Shaping an antibody interface on topoisomerase II

The surface covered by this antibody Fv belongs to topoisomerase II from Pseudomonadota, and is assembled from stretches of helix, strand and loop. It presents basic side chains, exposed backbone groups and patches of aromatic and aliphatic surface. The structures discussed here are models, and computation, not measurement, decides whether a change counts as helping, harming or preserving binding.

The target sequence, possibly a single domain: MNNKLPIQRIRFRLAIPAEKYLAYYQGNAKDIAVHSEDNRNVRFPASAIRQFLTHDGIFGRFEIQFDENNKLIGVSLID

The starting antibody: VH: QVQLVQSGAEVKKPGASVKVSCKAFGYTFTGYLIHWVRQAPGQGLEWVGWINPDSGVTNYAQKFQGRVTMTRDTSISTAYMELSRLRSDDTAVYYCARQSNGPNALDIWGQGTMVTVSS VL: DIQMTQSPSSVSASVGDRVTIACRASESIVDELNWYQQRPGKAPQLLIYAASTLQSGVPSRFSGSGSGTDFTLTINSLQPEDFATYYCQQVYFLPDTFGGGTKLEIK

The predicted pose of the binder on its target:
Amino acid sequence: MNNKLPIQRIRFRLAIPAEKYLAYYQGNAKDIAVHSEDNRNVRFPASAIRQFLTHDGIFGRFEIQFDENNKLIGVSLID
Amino acid sequence: QVQLVQSGAEVKKPGASVKVSCKAFGYTFTGYLIHWVRQAPGQGLEWVGWINPDSGVTNYAQKFQGRVTMTRDTSISTAYMELSRLRSDDTAVYYCARQSNGPNALDIWGQGTMVTVSS
Amino acid sequence: DIQMTQSPSSVSASVGDRVTIACRASESIVDELNWYQQRPGKAPQLLIYAASTLQSGVPSRFSGSGSGTDFTLTINSLQPEDFATYYCQQVYFLPDTFGGGTKLEIK
Repeated sequence: MNNKLPIQRIRFRLAIPAEKYLAYYQGNAKDIAVHSEDNRNVRFPASAIRQFLTHDGIFGRFEIQFDENNKLIGVSLID
Repeated sequence: QVQLVQSGAEVKKPGASVKVSCKAFGYTFTGYLIHWVRQAPGQGLEWVGWINPDSGVTNYAQKFQGRVTMTRDTSISTAYMELSRLRSDDTAVYYCARQSNGPNALDIWGQGTMVTVSS
Repeated sequence: DIQMTQSPSSVSASVGDRVTIACRASESIVDELNWYQQRPGKAPQLLIYAASTLQSGVPSRFSGSGSGTDFTLTINSLQPEDFATYYCQQVYFLPDTFGGGTKLEIK
């Protein structure tokens, strides 16, 4: 018998130029809001995607994973 | 079998530079940020900066800006930290550590590299 | 830079005791706080991330709580291997910052 709710997986696309991403990170609004492919609104800290930053910015399709308490447990770049 | 293995201890004079290496095993090196954290003898942990091994993008603590350079060689899955214009208060163990994706926790640490700066 | 204040700086305890270690941030970091254990002569190891989530393989006698500015690490029923120094770390603001550490010593 499972003691925990399933992990929530939410997919979305990002196209954030580097200067805009750094402005999030340095500014008063340190969260990023996205609209997912399955029509959900999701907020997460800008710091959660810093590993995907290139000199051009952050681009691609991502999956973010939350546990049963809505705690962020992972972020992956997918196609 | 995931691990980070660092280069050996260094003894330097004030004004010199040191370059510490950190080789990754057992995971996709370019998929995770590498942080550098130092610890002076008997002291706490101090964040130095991170590098994205895929893009080469870096972020340094302001205290080290202008003296630290973080690089990598993806062909050998190795990150480097170079600290220049060394002074005695740079004496510390320097750790590399892998950042987990999402929570930004340092989930894998190297064994540390002792750098001693003495006149 | 965000100041992370740990208290106490050291604590003496016996095997089987319950210990609570505090970490306070100078500004709200929401729940972006990690805890590390460092045994003497060893590299730190991740215990807890996101204030309260145990890293895989960490014994359930460890727990974390708090949000905003005030956080605690609790160790129930201390074991001999738990005598170490514990560090908190915030990862919400740049630069990432560590607390000063709490050394847990055998009584």

Antibody residues carry H: for the heavy chain or L: for the light chain and are numbered sequentially along each chain. Residues without a prefix belong to the target. In the starting model, the heavy chain covers much of the stretch from Ser47 to His55, while the light chain reaches Tyr25, Lys30 and Lys71. Both touch Arg50. Each design is built on the current lead, initially the starting antibody, and compared with it.

Design 1 is H:p.Asn52Met/H:p.Ser55Tyr, in CDR-H2. H:Asn52 hydrogen-bonds to the backbone of Gln51 and Leu53, while H:Ser55 bonds to the Leu53 backbone and rests against Thr54. Predicted affinity decreases, and the pair is dropped. No reliable binding geometry emerges, but methionine cannot replace an amide donor, and tyrosine probably holds its hydroxyl too far out to stand in for serine.

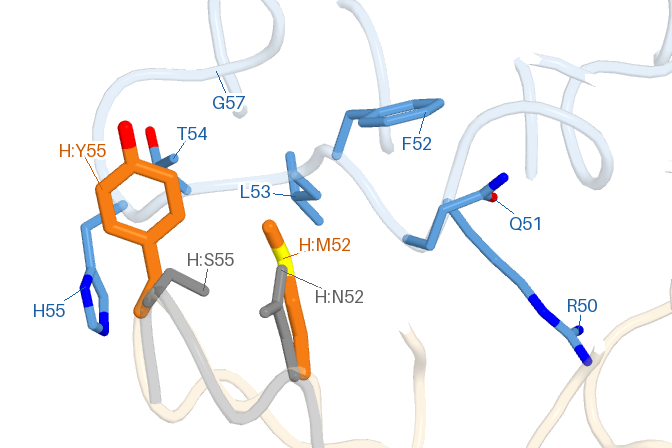
H:p.Asn52Met/H:p.Ser55Tyr overlaid on the earlier pose near Gln51, Leu53 and Thr54, with old side chains gray, new ones orange and target residues blue. These views use one predicted model apiece and draw its polar contacts as dashes; the discussion ignores those that don't recur across predictions.

Design 2 is H:p.Gly31Asn/L:p.Tyr92Phe. H:Gly31 in CDR-H1 has no steady contact, and L:Tyr92 in CDR-L3 lies against Lys30. It underperforms in silico, so the starting antibody remains the current lead. Its placement is uncertain, and either the missing hydroxyl or the lost glycine flexibility could be responsible.

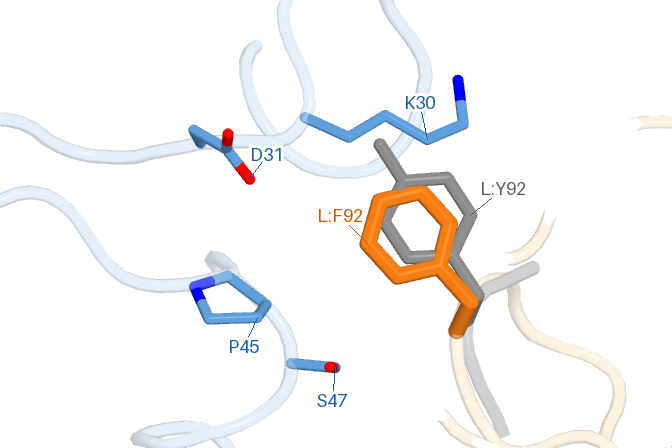
L:p.Tyr92Phe overlaid on the earlier pose beside target Lys30, Asp31, Pro45 and Ser47.

Design 3 is L:p.Ser52Asp/L:p.Phe93His. L:Ser52 in CDR-L2 hydrogen-bonds to Lys71, and L:Phe93 in CDR-L3 leans on Lys30. The modelled interaction gets stronger, and this becomes the current lead. L:Asp52 forms a salt bridge with Lys71. L:His93 keeps the Lys30 contact, adds one with Gln26 and hydrogen-bonds to the Tyr25 backbone. Both changes plausibly help, one by matching a positive charge and the other by giving a flat ring a polar edge, but their shares cannot be separated.

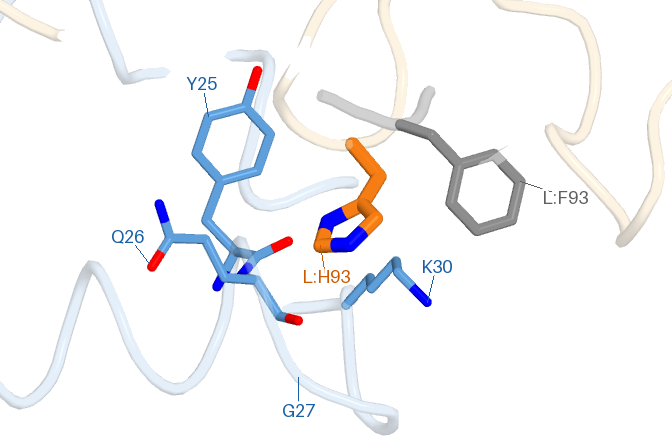
L:p.Phe93His with Tyr25, Gln26, Gly27 and Lys30.

Design 4, H:p.Gln99Val/H:p.Asn104Asp, alters CDR-H3. H:Gln99 hydrogen-bonds to Arg50, while H:Asn104 touches that arginine and bonds to the Ser47 backbone. The pair is predicted to weaken binding and is set aside. The new contacts are unresolved. Valine has no polar group to offer Arg50, and aspartate, although attractive near an arginine, lacks the donor that the backbone bond may require.

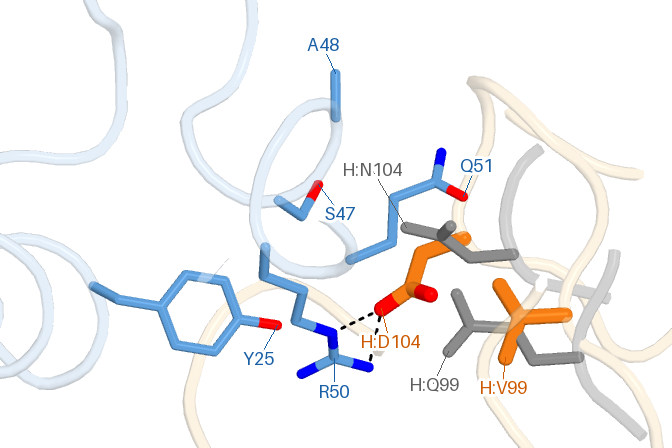
H:p.Gln99Val/H:p.Asn104Asp near Ser47, Arg50 and Gln51.

Design 5 is H:p.Gly56Ala/L:p.Tyr92Trp. H:Gly56 in CDR-H2 only grazes His55, and L:Tyr92 still rests on Lys30. The modelled interaction gets weaker, leaving the current lead in place. Without a dependable structure, one can only suggest that the larger ring fits poorly or that alanine strains a turn suited to glycine.

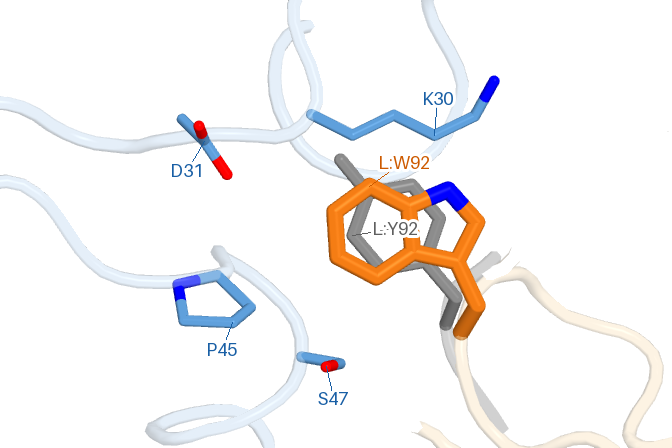
L:p.Tyr92Trp with target Lys30, Asp31, Pro45 and Ser47.

Design 6, H:p.Gln99Val/L:p.Tyr92Phe, combines two mutations already seen, at the glutamine bonded to Arg50 and the tyrosine against Lys30. Predicted affinity decreases sharply, and neither is kept. The model settles on no clear arrangement. Removing polar groups from two loops may compound the cost, though neither mutation has been assessed alone.

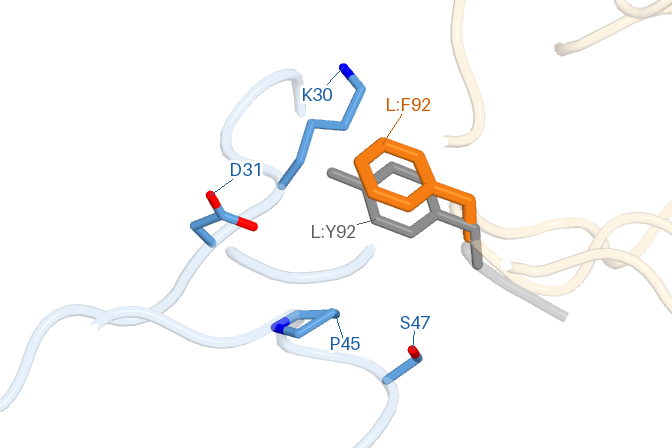
L:p.Tyr92Phe among target Lys30, Asp31, Pro45 and Ser47.

Design 7 is H:p.Val57Thr/L:p.Asp52Glu. H:Val57 in CDR-H2 sits against Leu53, Thr54 and His55, and L:Asp52 pairs with Lys71. This design underperforms the current lead in silico and is discarded. Its geometry is doubtful, but conservative changes can still matter: threonine puts a hydroxyl where a methyl group packed, and glutamate may carry the charge beyond its best position.

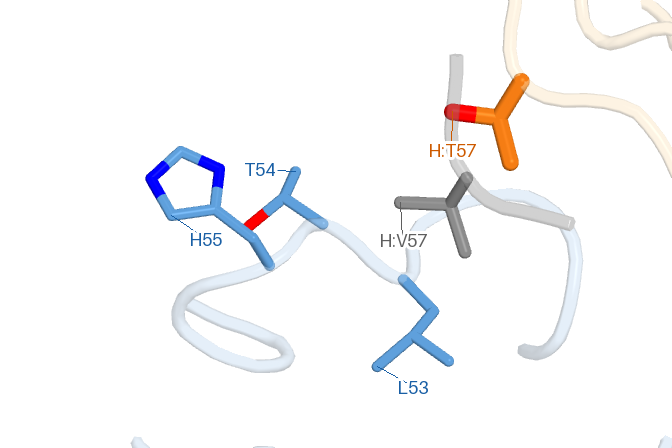
H:p.Val57Thr beside Leu53, Thr54 and His55.

Design 8 is H:p.Ser55Arg/L:p.Asp31Glu. In the current lead, H:Ser55 touches Thr54, and L:Asp31 in CDR-L1 makes a salt bridge with Lys71. Predicted affinity decreases, so the current lead stands. The new side chains cannot be placed with confidence. Arginine, like tyrosine earlier, may be too large for a position so near the target backbone, although the longer acid could also contribute.

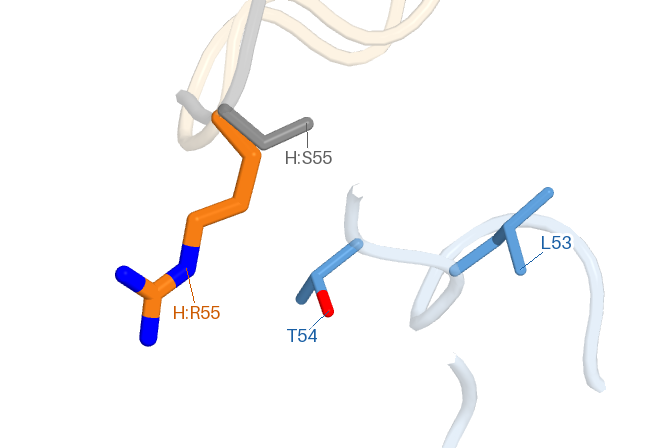
H:p.Ser55Arg next to Leu53 and Thr54.

Design 9 is H:p.Leu33Tyr/H:p.Asn104Leu. H:Leu33 in CDR-H1 contacts Gln51, and H:Asn104 bonds to the Ser47 backbone while lying against Arg50. The modelled interaction gets much weaker, and the pair is rejected. No trustworthy complex results. Leucine, like aspartate before it, cannot donate a side-chain hydrogen bond to Ser47, and the tyrosine may crowd Gln51.

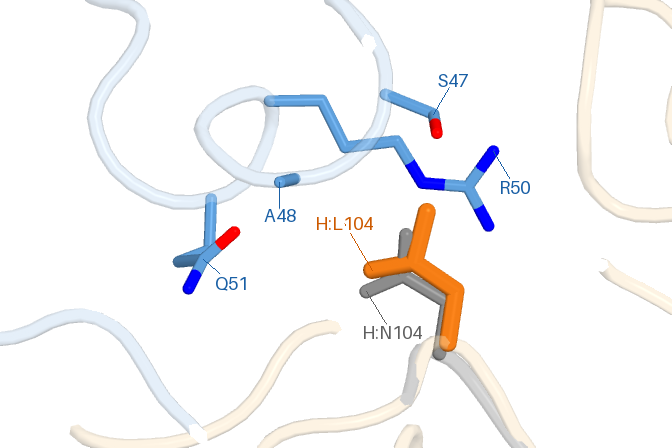
H:p.Asn104Leu overlaid on the earlier pose near Ser47, Ala48, Arg50 and Gln51.

Design 10 is L:p.Ala50Leu/L:p.Leu94Trp. L:Ala50 in CDR-L2 hydrogen-bonds to Lys71 through its own backbone, and L:Leu94 in CDR-L3 rests on Tyr25. Predicted affinity increases greatly, making this the current lead. L:Leu50 retains the backbone bond and reaches Ile73, while L:Trp94 covers both Tyr25 and Gln26. Elsewhere, H:Trp50 gains packing and a hydrogen bond with Tyr25, and H:Leu33 meets Arg50. L:Asp31 loses its salt bridge to Lys71, and L:Glu32 loses contact with Pro45 and Ser47. The surface buried by the two larger side chains probably outweighs those losses.

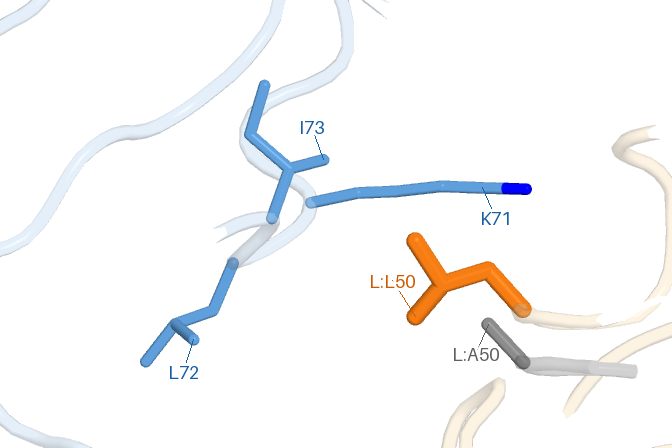
L:p.Ala50Leu with Lys71, Leu72 and Ile73.

Design 11 is H:p.Gln99Lys/L:p.Leu54Asn. H:Gln99 bonds to Arg50, whereas L:Leu54 in CDR-L2 merely brushes Asn3. The pair is predicted to weaken binding severely and goes no further. Although the bound arrangement is unclear, repulsion between the new lysine and Arg50 is a natural explanation.

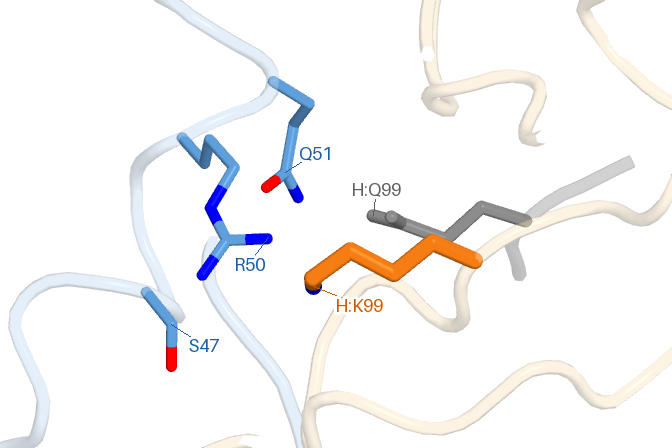
H:p.Gln99Lys near Ser47, Arg50 and Gln51.

Design 12 is H:p.Gly102Leu/L:p.Leu50Ile. H:Gly102 in CDR-H3 skims Gln51, Ile73, Gly74 and Val75, while L:Leu50 contacts Ile73 and makes its backbone bond to Lys71. The design underperforms in silico by a wide margin and is dropped. It has no well-defined docking. A glycine that close to the target may leave no room for a side chain, and isoleucine's branching near the backbone could disturb the light-chain fit.

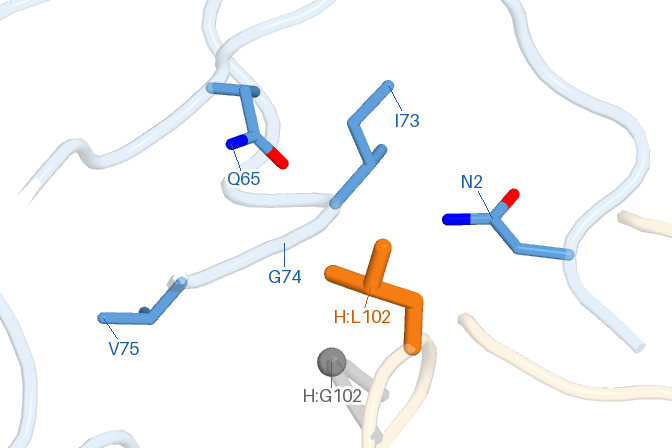
H:p.Gly102Leu overlaid on the earlier pose near Ile73, Gly74 and Val75.

Design 13 is H:p.Asp107Ile/L:p.Trp94Met. H:Asp107 in CDR-H3 has only a glancing contact with Met1, and L:Trp94 lies across Tyr25 and Gln26. The modelled interaction gets weaker, and the current lead is retained. H:Ile107 makes no steady contact, and L:Met94 touches the same residues as tryptophan did, so the contacts alone do not explain the result. A flexible chain may cover this patch less well than a broad ring, or the aspartate may support its own loop.

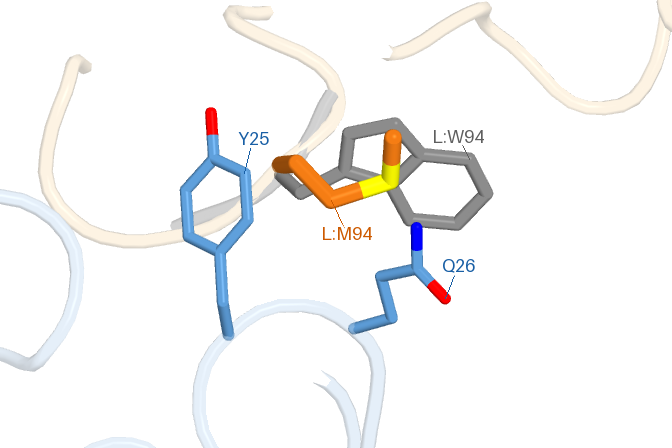
L:p.Trp94Met beside Tyr25 and Gln26.

Design 14 is H:p.Val57Gly/L:p.Thr53Asn. H:Val57 nestles against Leu53, Thr54 and His55, and L:Thr53 in CDR-L2 both touches and hydrogen-bonds to Lys4. Predicted affinity decreases steeply, and both mutations are left behind. The structure is too uncertain to show what replaces those contacts. Together with the earlier threonine design, this suggests that the nonpolar bulk of H:Val57 is useful, though each case includes a second mutation.

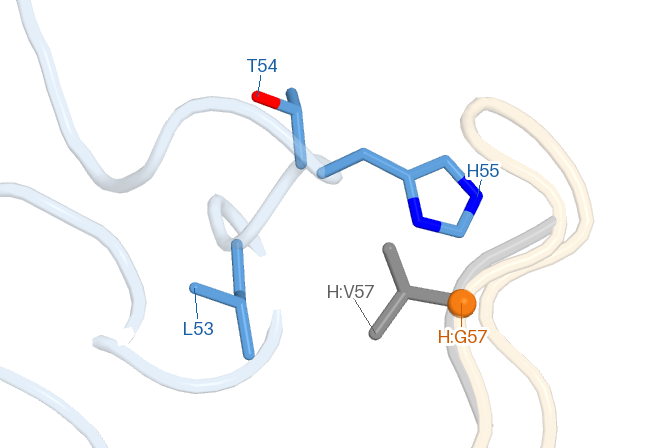
H:p.Val57Gly overlaid on the earlier pose beside Leu53, Thr54 and His55.

Design 15 is L:p.Ser56Asn/L:p.Asp96Arg. L:Ser56 in CDR-L2 hardly reaches Asn3, while L:Asp96 in CDR-L3 forms a salt bridge with Arg50. The modelled interaction gets far weaker, so nothing is carried forward. No convincing placement is found. The charge reversal is the likelier cause, since it would turn attraction to Arg50 into repulsion.

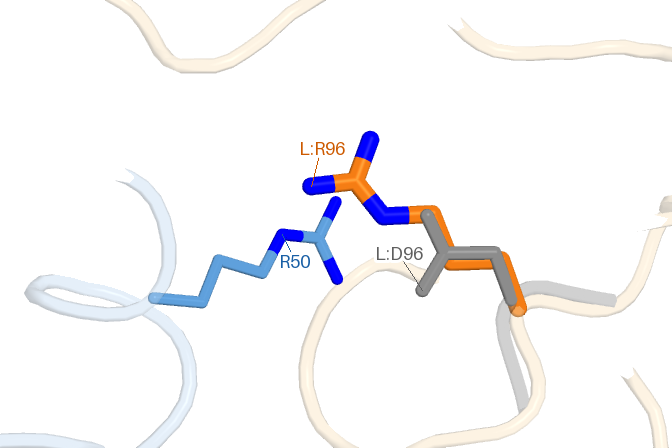
L:p.Asp96Arg overlaid on the earlier pose next to Arg50.

Design 16, L:p.His93Phe/L:p.Trp94Leu, restores two starting residues. In the current lead, L:His93 bonds to the backbone of Tyr25 and Gly27 and contacts Gln26, Gly27 and Lys30, while L:Trp94 covers Tyr25 and Gln26. The reversion is predicted to weaken binding greatly and is not adopted. L:Phe93 touches only Lys30, and L:Leu94 only Tyr25. L:Asp31 regains its salt bridge with Lys71, but the bridge from L:Glu27 to Lys30 and the backbone bond from L:Tyr92 to Ser47 disappear. Because L:Leu50 and L:Asp52 remain, the comparison supports the histidine and tryptophan as a pair, probably for their fuller coverage of this patch.

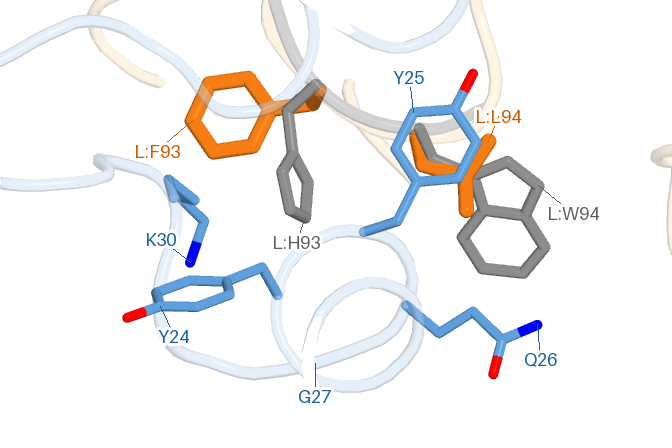
L:p.His93Phe/L:p.Trp94Leu with Tyr25, Gln26, Gly27 and Lys30.

Design 17 is H:p.Gln99Glu/L:p.Pro95Gly. H:Gln99 hydrogen-bonds to Arg50, and L:Pro95 in CDR-L3 has no steady target contact. It outperforms the current lead in silico and replaces it. H:Glu99 forms a salt bridge with Arg50, while L:Gly95 likewise has no steady contact. H:Trp50 loses its packing against Tyr25, and H:Asn52 its bond to the Leu53 backbone. Unlike valine or lysine, glutamate keeps glutamine's shape and complements the arginine's charge. That is a likely source of the gain, although a more flexible CDR-L3 may contribute.

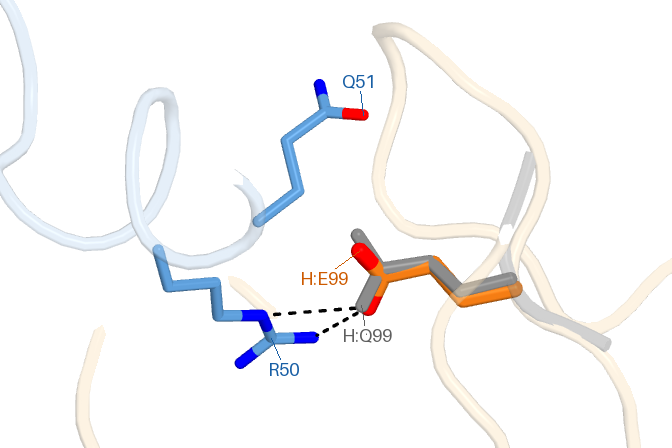
H:p.Gln99Glu beside Arg50 and Gln51.

The best design overall is design 17, which differs from the start by H:p.Gln99Glu/L:p.Ala50Leu/L:p.Ser52Asp/L:p.Phe93His/L:p.Leu94Trp/L:p.Pro95Gly. It far outperforms the starting antibody in silico, and its interface is modelled with confidence.

Its sequence: VH: QVQLVQSGAEVKKPGASVKVSCKAFGYTFTGYLIHWVRQAPGQGLEWVGWINPDSGVTNYAQKFQGRVTMTRDTSISTAYMELSRLRSDDTAVYYCARESNGPNALDIWGQGTMVTVSS VL: DIQMTQSPSSVSASVGDRVTIACRASESIVDELNWYQQRPGKAPQLLIYLADTLQSGVPSRFSGSGSGTDFTLTINSLQPEDFATYYCQQVYHWGDTFGGGTKLEIK

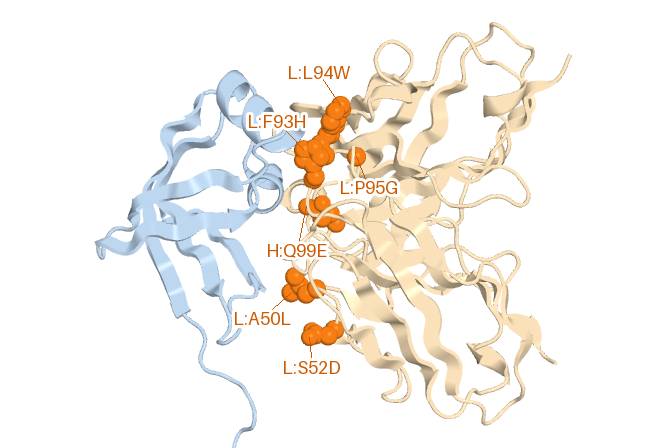
The whole final complex, with the target pale blue, the antibody pale orange and the side chains that differ from the start as orange spheres.

The predictions favor a binder that meets this target's basic residues with well-placed acids: H:Glu99 and L:Asp96 at Arg50, L:Asp52 at Lys71, and L:Glu27 at Lys30. Around Tyr25 and Gln26 they favor a hydrogen-bonding ring beside a broad aromatic one, supplied by L:His93 and L:Trp94. Aliphatic side chains suit L:Leu50 against Ile73, H:Leu33 against Arg50 and Gln51, and H:Val57 against Leu53 through His55. Exposed target backbone is served by the compact polar residues H:Asn52, H:Ser55 and H:Asn104. Tyrosine is preferred at L:Tyr92, which in the final model lies against Lys30 and Pro45 and hydrogen-bonds to the target's Asp31.

The same predictions argue against positive charge near Arg50, added bulk at H:Ser55 or H:Gly102, loss of nonpolar packing at H:Val57, and removal of the donors that reach the target backbone. Since the mutations come in pairs, each preference for a single position remains an inference.